The target is a type II toxin-antitoxin system VapC family toxin from Bacteria candidate phyla.

Target sequence: MKKYFIDTNYFLRFFLKEEKKQFDIIYSLFQKGINKEVKLFTSVVVFFEIYWVLSSFYKKKKNKIIEFLKKILKLNFIEFENRLILEEAVNFFQKFNLDLEDCYNLAYAKLKKANQFATFDQILNKLSAENLR

Starting antibody Fv, numbered sequentially along each chain: VH: EVQLVESGGGLVQPGGSLRLSCAASGFTLSSYLMSWVRQAPGKGLEWVASILTRYGLTDYADSVKGRFTISADTSKNTAYLQMNSLRAEDTAVYYCARAQFFGAAYALWGQGTLVTVSS VL: DIQMTQSPSSLSASVGDRVTITCRASQDISSRLAWYQQKPGKAPKLLIYSASRLQSGVPSRFSGSGSGTDFTLTISSLQPEDFATYYCQQYYNFPWTFGQGTKVEIK

Predicted starting complex, target first:
């Protein structure tokens, strides 16, 4: 069974539908993944890159970015590195004035049952104390 | 040694054109967000344009849309700013800058190249 | 577009003084804020990124704080080489926008 690593542009072109030819290619591959004819997987780095592109180039507001990221995480036929931690990170991103990277680290620290962040960031220090107890 | 070197500035009449170059060394340009930032004499910093070559993404300040084009030649590891229909208000030092990581702040800047648009 | 309002526009200070510069965004930019130092005839130099993180090679007397819309750059003990113009910049979405600058001058 062939394995495909799904890059950032595949997610962007699929959901934003800006280029029909590319969308059709991606749709066909995703159908093969749904039908278990191929394995599809991606990384945490791609997830963060999607976030950055949506905010900077596409100028999406935070609530729209959260909607988009949740849709991506619902693609159950695609294996995500640390999917559950990514889901919690998006929940923290919705709740707090933290960048998604910090939200991921907070979610990861919570999963690992950390008692506190070792950080010089006063806001992150306060939020970790409140959320890791 | 990681660096950016701008060139191509000069004196030009209103309505004229110039092409600025930003030669990158010590890193692969296509992997980073590259931008042009300008500073008019005695004024603050103004973002002009950005390119992320890996994903084919560009964006421009409203003041330059339709007149300026940012591009990159990955075989020469060089970014470009094609400036057409130049106006007096485009007079500035033009800096090339590289984002630190995934669209972050600019940790690497060139020395700047002066563009003067005057009759 | 996200507007960045910097305060004050200029200040006079002596070596050893504590200097505070503020920056306000017109909308929530999370922690996507940078501070730059610029000396005459030179390119800007990055001091702080992600609102509070010190860039490599920058002295520890520089610090940043804030999230959302209100941000602060602090120089705990001003040195002779710190007389310069300081800019904040948001990098939340394009167009990237800078504050108008704060000139720190010798008193």
């Amino acid at each position: 069974m062939k394995k495909y690593f799904i890059d950032t542009n595949y997610f962007l072109r699929f959901f934003l539908k800006e280029e029909k030819k590319q969308f059709d290619i991606i749709y066909s591959l995703f159908q093969k993944g749904i039908n278990k004819e191929v394995k599809l997987f991606t990384s945490v780095v791609v997830f963060f890159e999607i976030y950055w592109v949506l905010s900077s180039f596409y100028k999406k507001k935070k609530n729209k970015i959260i909607e988009f990221l949740k849709k991506i995480l619902k693609l159950n036929f695609i294996e995500f590195e640390n999917r559950l931690i990514l889901e919690e990170a998006v929940n923290f991103f919705q709740k707090f004035n933290l960048d998604l990277e910090d939200c991921y680290n907070l979610a990861y620290a919570k999963l690992k049952k950390a008692n506190q962040f070792a950080t010089f960031d006063q806001i992150l220090n306060k939020l970790s104390a409140e959320n890791l107890r | 040694e990681v660096q950016l070197v701008e060139s191509g500035g000069g004196l030009v009449q209103p309505g004229g054109s110039l092409r600025l170059s930003c030669a990158a060394s010590g890193f692969t340009l296509s992997s980073y967000l590259m931008s042009w930032v300008r500073q008019a004499p005695g004024k603050g910093l103004e973002w002009v344009a950005s390119i992320l070559t890996r994903y084919g993404l560009t964006d421009y300040a409203d003041s330059v849309k339709g007149r300026f084009t940012i591009s990159a030649d990955t075989s020469k590891n060089t970014a470009y700013l094609q400036m057409n229909s130049l106006r007096a208000e485009d007079t500035a030092v033009y800096y090339c800058a590289r984002a630190q990581f995934f669209g972050a702040a600019y940790a690497l800047w060139g020395q700047g190249t002066l563009v003067t648009v005057s009759s | 577009d996200i507007q960045m309002t910097q305060s004050p526009s200029s200040l006079s200070a002596s070596v050893g003084d504590r200097v505070t510069i503020t920056c306000r965004a017109s909308q929530d930019i999370s922690s996507r804020l940078a501070w730059y130092q610029q000396k005459p005839g030179k390119a800007p130099k990055l001091l702080i990124y992600s609102a509070s993180r010190l860039q490599s090679g920058v002295p520890s007397r520089f610090s940043g704080s804030g999230s959302g819309t209100d941000f602060t750059l602090t120089i705990s003990s001003l040195q002779p080489e710190d007389f310069a113009t300081y800019y904040c910049q948001q990098y939340y979405n394009f167009p990237w926008t800078f504050g108008q600058g704060t000139k720190v001058e010798i008193k």

All structures and outcomes here are computed rather than measured, with each mutation judged by its modelled interface.

## Heavy F102P

In CDR-H3, heavy F102 rests against target E49. What happens when it becomes proline?

Result: The design comes out ahead in the prediction and becomes the parent sequence. Proline still meets E49 and also reaches target F48 and W52. Its compact ring probably suits these aromatic neighbours, and it may steady the loop.

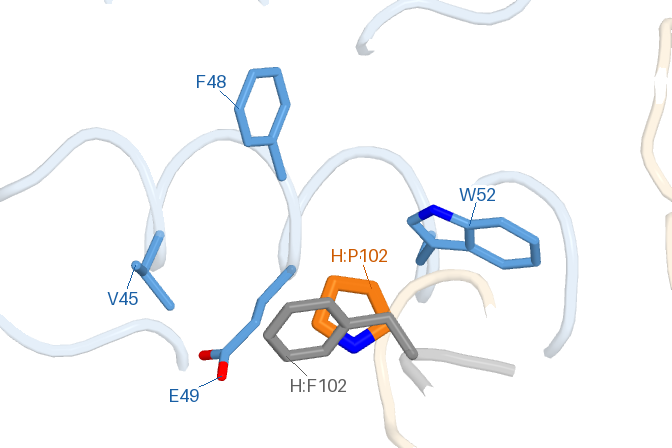
Heavy F102P beside target F48, E49 and W52, with the old side chain gray, the new one orange and the target blue. Throughout, dashed lines are the polar contacts of just the one model drawn; the text counts only contacts that most of the models share.

## Light R32L

Light R32, in CDR-L1, hydrogen-bonds to target Y51 and S55, contacts W52 and forms a salt bridge with D99. Can leucine take its place?

Result: The prediction puts this design far behind, with no dependable placement on the target. Leucine offers neither charge nor side-chain hydrogen bonds, which likely explains the loss. Arginine stays.

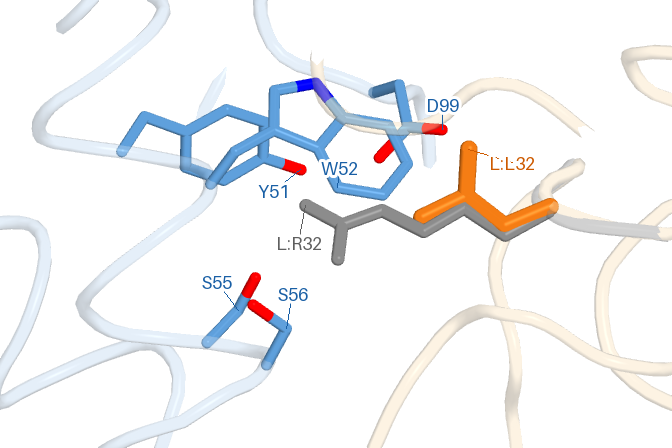
Light R32L overlaid on the parent's pose, near target Y51, W52, S55 and D99.

## Heavy G103S

Heavy G103, in CDR-H3, only grazes target W52. How does serine fare?

Result: It comes out behind, and the modelled complex is uncertain. The loop may need glycine's small size or backbone freedom, so G103 is kept.

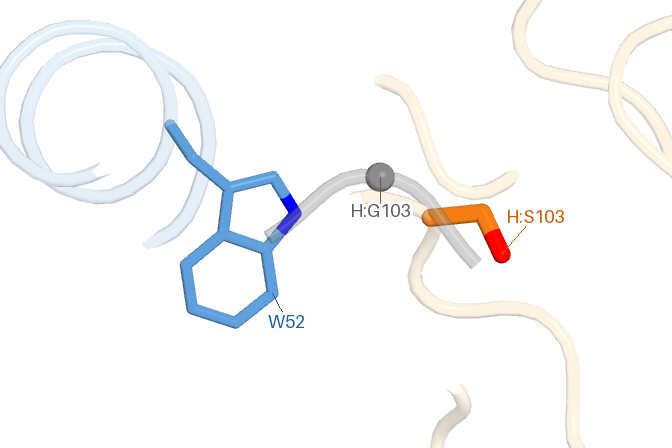
Heavy G103S near target W52.

## Light F94M

Light F94, in CDR-L3, lies against target S56 and F57, and its backbone hydrogen-bonds to S56 and K59. What does methionine do here?

Result: This design moves ahead in the prediction and is carried forward. Methionine retains the S56 and F57 contacts, though not the K59 bond, while light Y92 and N93 gain hydrogen bonds to the target backbone. A flexible nonpolar side chain may let the loop settle better.

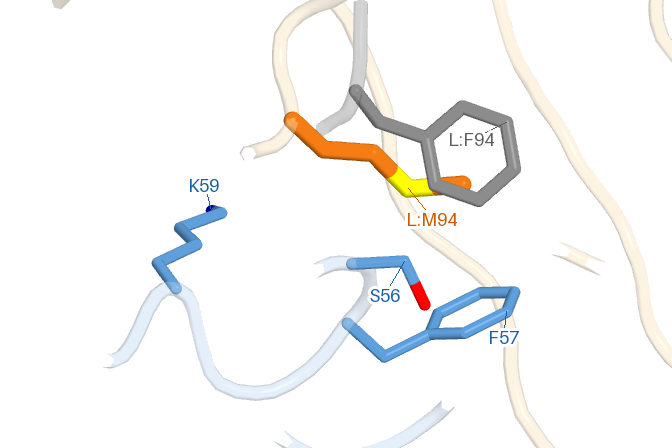
Light F94M with target S56, F57 and K59.

## Light M94S

Light M94 now contacts target S56 and F57, with a backbone bond to S56. What if it becomes serine?

Result: Serine falls far behind, and no reliable complex is predicted. It is probably too short and polar to cover F57. Methionine remains.

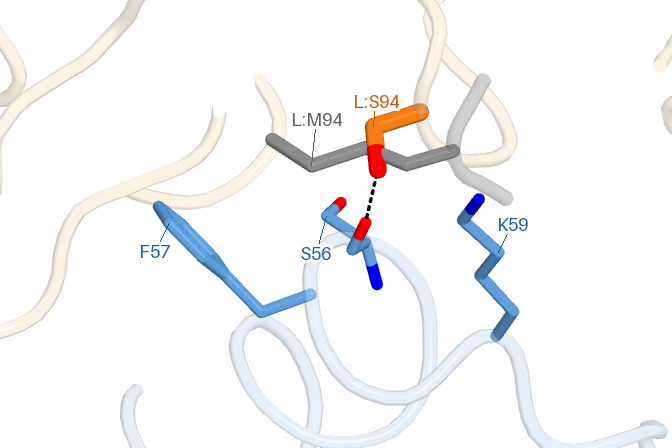
Light M94S with target S56, F57 and K59.

## Light N93H

Light N93, in CDR-L3, hydrogen-bonds to the backbone of target S55 and K60 and leans on K59. How does histidine compare?

Result: It comes out behind in the prediction and is dropped. Histidine keeps the K59 contact and K60 bond but touches S55 without bonding, and light S67 loses a hydrogen bond to target N97. The ring may fit less easily than an amide.

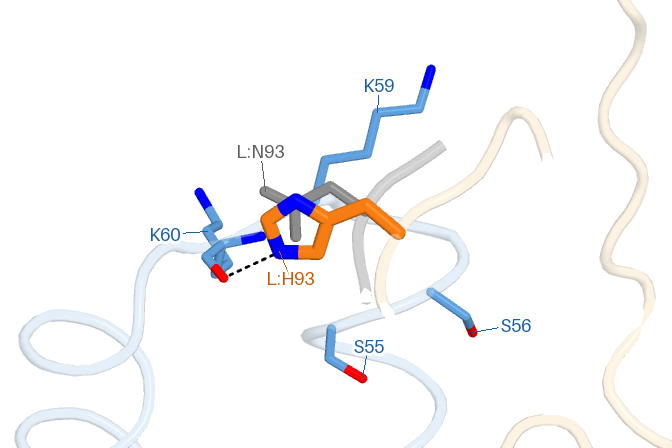
Light N93H among target S55, K59 and K60.

## Heavy Y55D

Heavy Y55, in CDR-H2, contacts target T8, N9 and E49. It hydrogen-bonds to E49 and, through its backbone, to R13. What follows from aspartate?

Result: The prediction is about level, so the parent sequence stands. Aspartate keeps the T8 and R13 contacts but puts a negative charge near E49. The contacts do not explain this tolerance, though it suggests tyrosine contributes little.

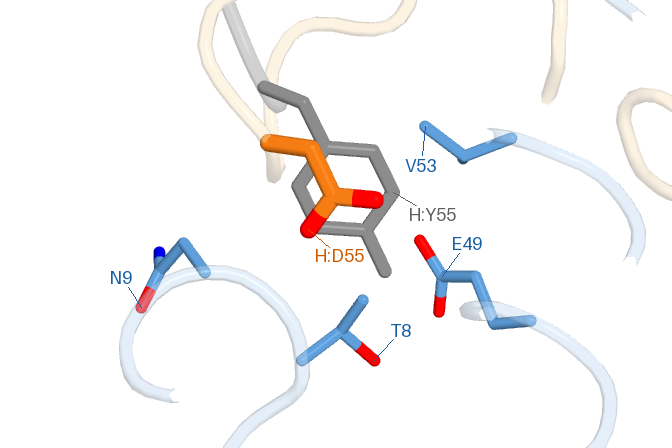
Heavy Y55D near target T8, N9 and E49.

## Light M94Y

Light M94 still sits against target S56 and F57. How does tyrosine do there?

Result: Far behind in the prediction, it yields no trustworthy pose and is discarded. Phenylalanine was accommodated earlier, so the added hydroxyl may be the trouble, crowding the site or becoming buried without a partner.

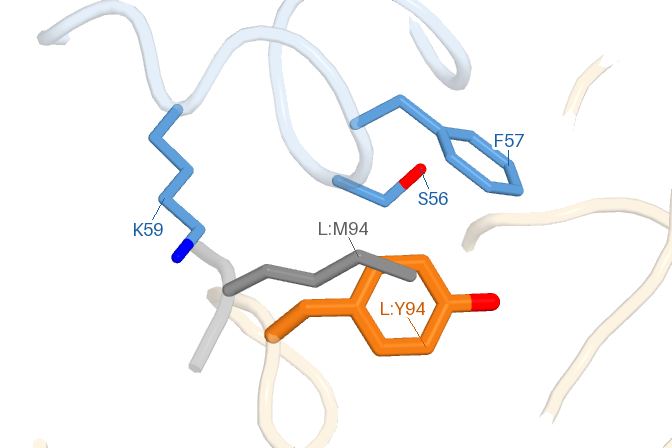
Light M94Y with target S56, F57 and K59.

## Heavy S50L

Heavy S50, in CDR-H2, makes only glancing contact with target F57. What is the effect of leucine?

Result: The design lands far behind, its predicted position on the target uncertain. There may be no room for a larger side chain, and serine stays.

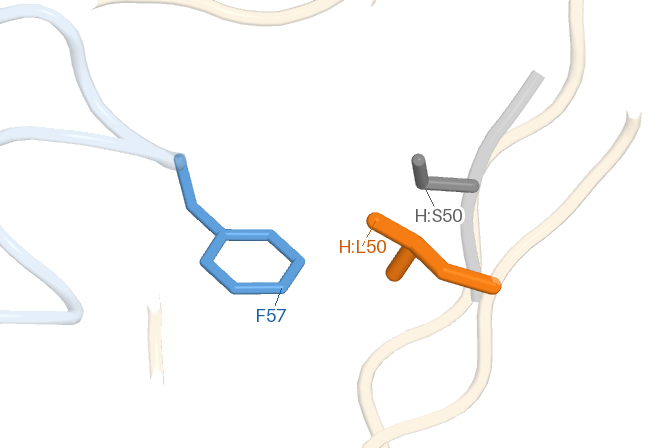
Heavy S50L near target F57.

## Heavy Y55L

Heavy Y55 contacts target T8, N9 and E49, with hydrogen bonds to E49 and R13. What does leucine change?

Result: Leucine comes out ahead in the prediction and joins the parent sequence. It touches T8, N9 and E49 without either hydrogen bond. Since aspartate was merely level, the gain plausibly reflects a snug, uncharged fit rather than just the removal of tyrosine.

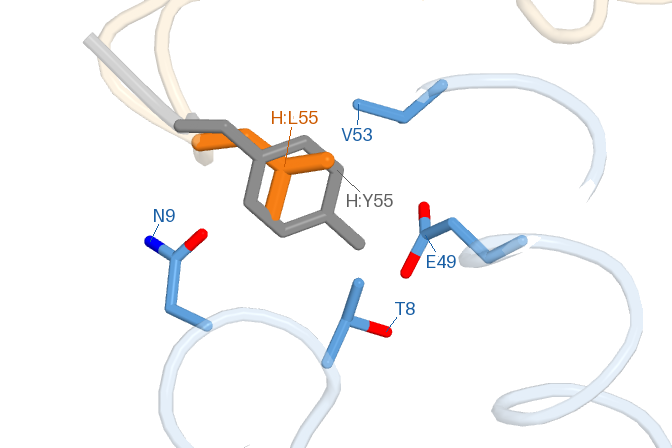
Heavy Y55L near target T8, N9 and E49.

## Heavy S50D

Heavy S50 just brushes target F57. How does aspartate fare in its place?

Result: It too finishes far behind, with no convincing modelled complex, and is set aside. Both replacements outsize serine, which suggests a cramped site, and burying a charge could add to the cost.

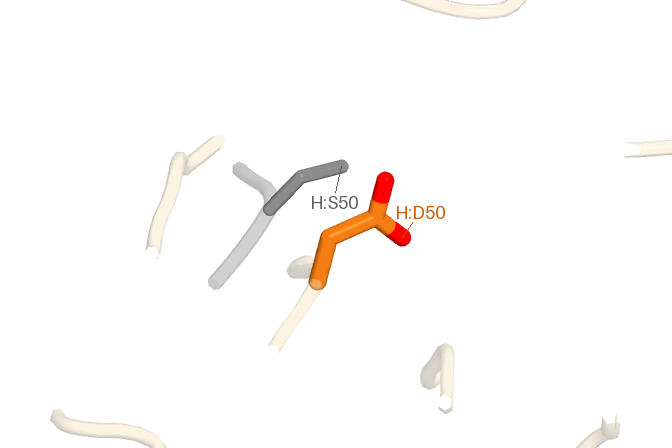
Heavy S50D, with no target residue close enough to be drawn.

## Light Y92V

In CDR-L3, the backbone of light Y92 hydrogen-bonds to target S55 and S56. What happens with valine?

Result: The prediction hardly moves, and tyrosine is retained. Valine keeps the S55 bond but not the S56 one, while light R32 trades its own S55 bond for a salt bridge with target E101. These changes may roughly cancel.

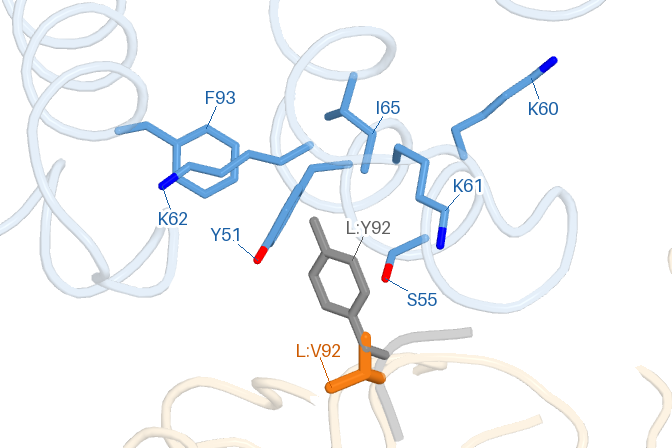
Light Y92V near target Y51, S55 and K62.

## Heavy F101P

Heavy F101, in CDR-H3, rests on target W52. What does proline do at this position?

Result: The design comes out behind in the prediction, so phenylalanine stays. Proline still touches W52, and heavy L33 and L52 now reach it too. However, heavy L52 leaves target F57, and light Y92 loses its bonds to S55 and S56. Proline may reshape the loop and shift the whole fit.

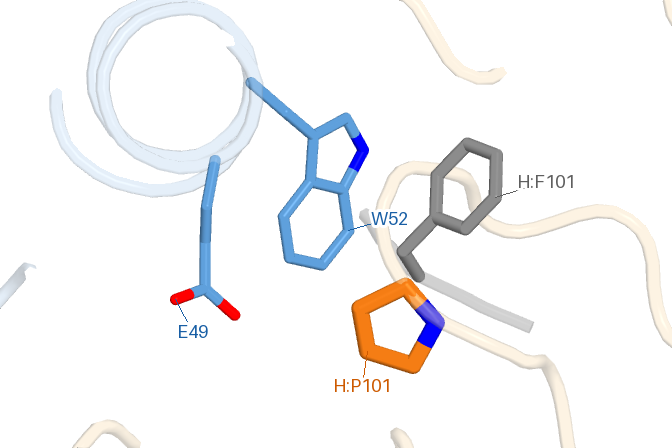
Heavy F101P beside target E49 and W52.

## Light N93Q

Light N93 bonds to the backbone of target S55 and K60 and touches K59. How does the longer glutamine compare?

Result: The two are about even in the prediction, and asparagine stays. Glutamine still touches K59 and bonds to its backbone instead. A flexible amide can apparently find another partner along this stretch.

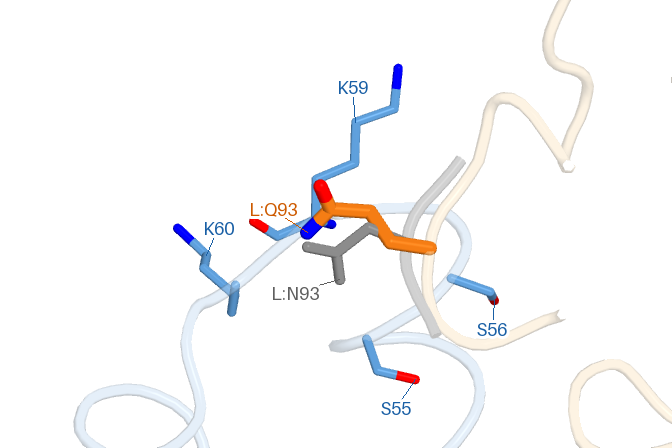
Light N93Q among target S55, K59 and K60.

## Light S30I

Light S30, in CDR-L1, hydrogen-bonds to the backbone of target D99. What if it becomes isoleucine?

Result: The prediction puts it ahead, making this the parent sequence. Isoleucine gives up the bond but nestles against target F93, L98 and D99, and light Y92 gains a hydrogen bond to the backbone of target K62. Covering the nonpolar F93 and L98 likely outweighs the lost bond.

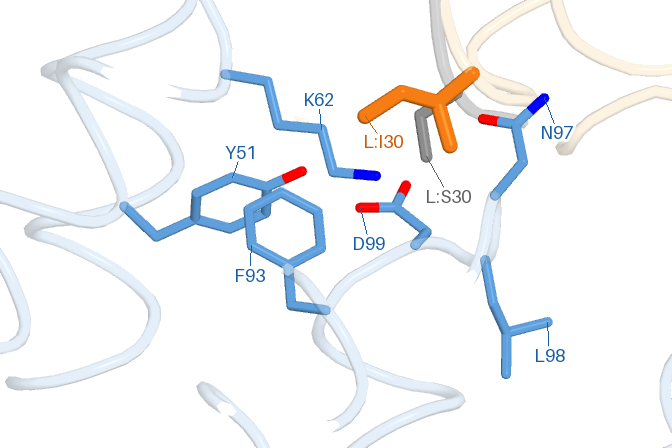
Light S30I beside target F93, L98 and D99.

## Heavy L33W

Heavy L33, in CDR-H1, sits against target F57. How does tryptophan fare?

Result: It trails in the prediction and is not kept. Tryptophan still meets F57, but heavy L52 loses that contact, heavy D59 loses its salt bridge with target K59, and light Y92 loses its S55 bond. The bulky ring probably displaces its neighbours.

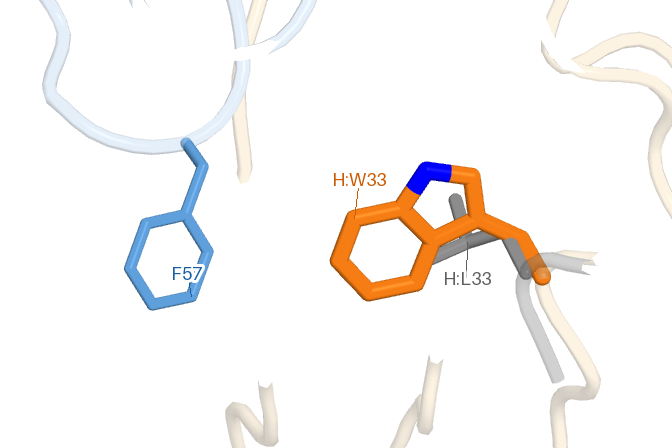
Heavy L33W beside target F57.

## Light Y92N

Light Y92 now bonds to target S55 through its backbone and reaches the backbone of K62 with its side chain. What does asparagine do?

Result: This design comes out behind in the prediction, leaving tyrosine in place. Asparagine adds a side-chain bond to S55 but misses K62, and light I30 and M94 lose contact with target D99 and S56, respectively. Because valine was tolerated earlier, the site may prefer some nonpolar bulk.

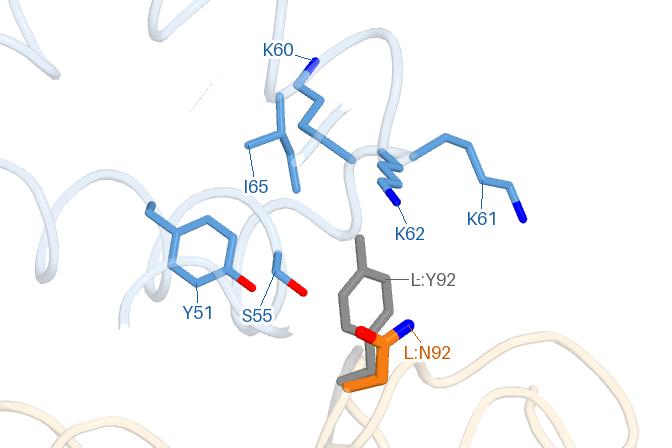
Light Y92N near target Y51, S55 and K62.

## What this target wants

The best design combines heavy Y55L and F102P with light S30I and F94M. It comes out far ahead of the start, with a confidently predicted interface.

Final sequence: VH: EVQLVESGGGLVQPGGSLRLSCAASGFTLSSYLMSWVRQAPGKGLEWVASILTRLGLTDYADSVKGRFTISADTSKNTAYLQMNSLRAEDTAVYYCARAQFPGAAYALWGQGTLVTVSS VL: DIQMTQSPSSLSASVGDRVTITCRASQDIISRLAWYQQKPGKAPKLLIYSASRLQSGVPSRFSGSGSGTDFTLTISSLQPEDFATYYCQQYYNMPWTFGQGTKVEIK

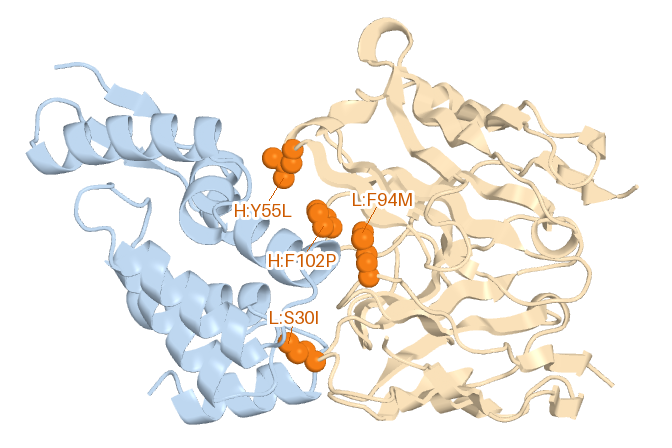
The whole final complex, with the target pale blue, the binder pale orange and the changed side chains as orange spheres.

The predictions favor nonpolar cover for the target's aromatic residues. Heavy F101 and P102 meet target W52, while heavy L33, L52 and L57 and light M94 gather around target F57. Nonpolar side chains also do well at light 30, where isoleucine meets target F93 and L98, and at heavy 55, where leucine meets target T8, N9 and E49.

Polar contacts complete the modelled interface. Light R32 links target Y51, S55 and D99, and CDR-L3 hydrogen-bonds to target S55, S56 and K62, with an amide favored at light 93 and tyrosine retained at 92. Heavy R54, heavy D59 and light R53 form salt bridges with target E49, K59 and D102, respectively, though they were never varied.

The predictions favor keeping heavy S50 and G103 small. They argue against leucine at light 32, asparagine at light 92, histidine at light 93, serine or tyrosine at light 94, tryptophan at heavy 33 and proline at heavy 101.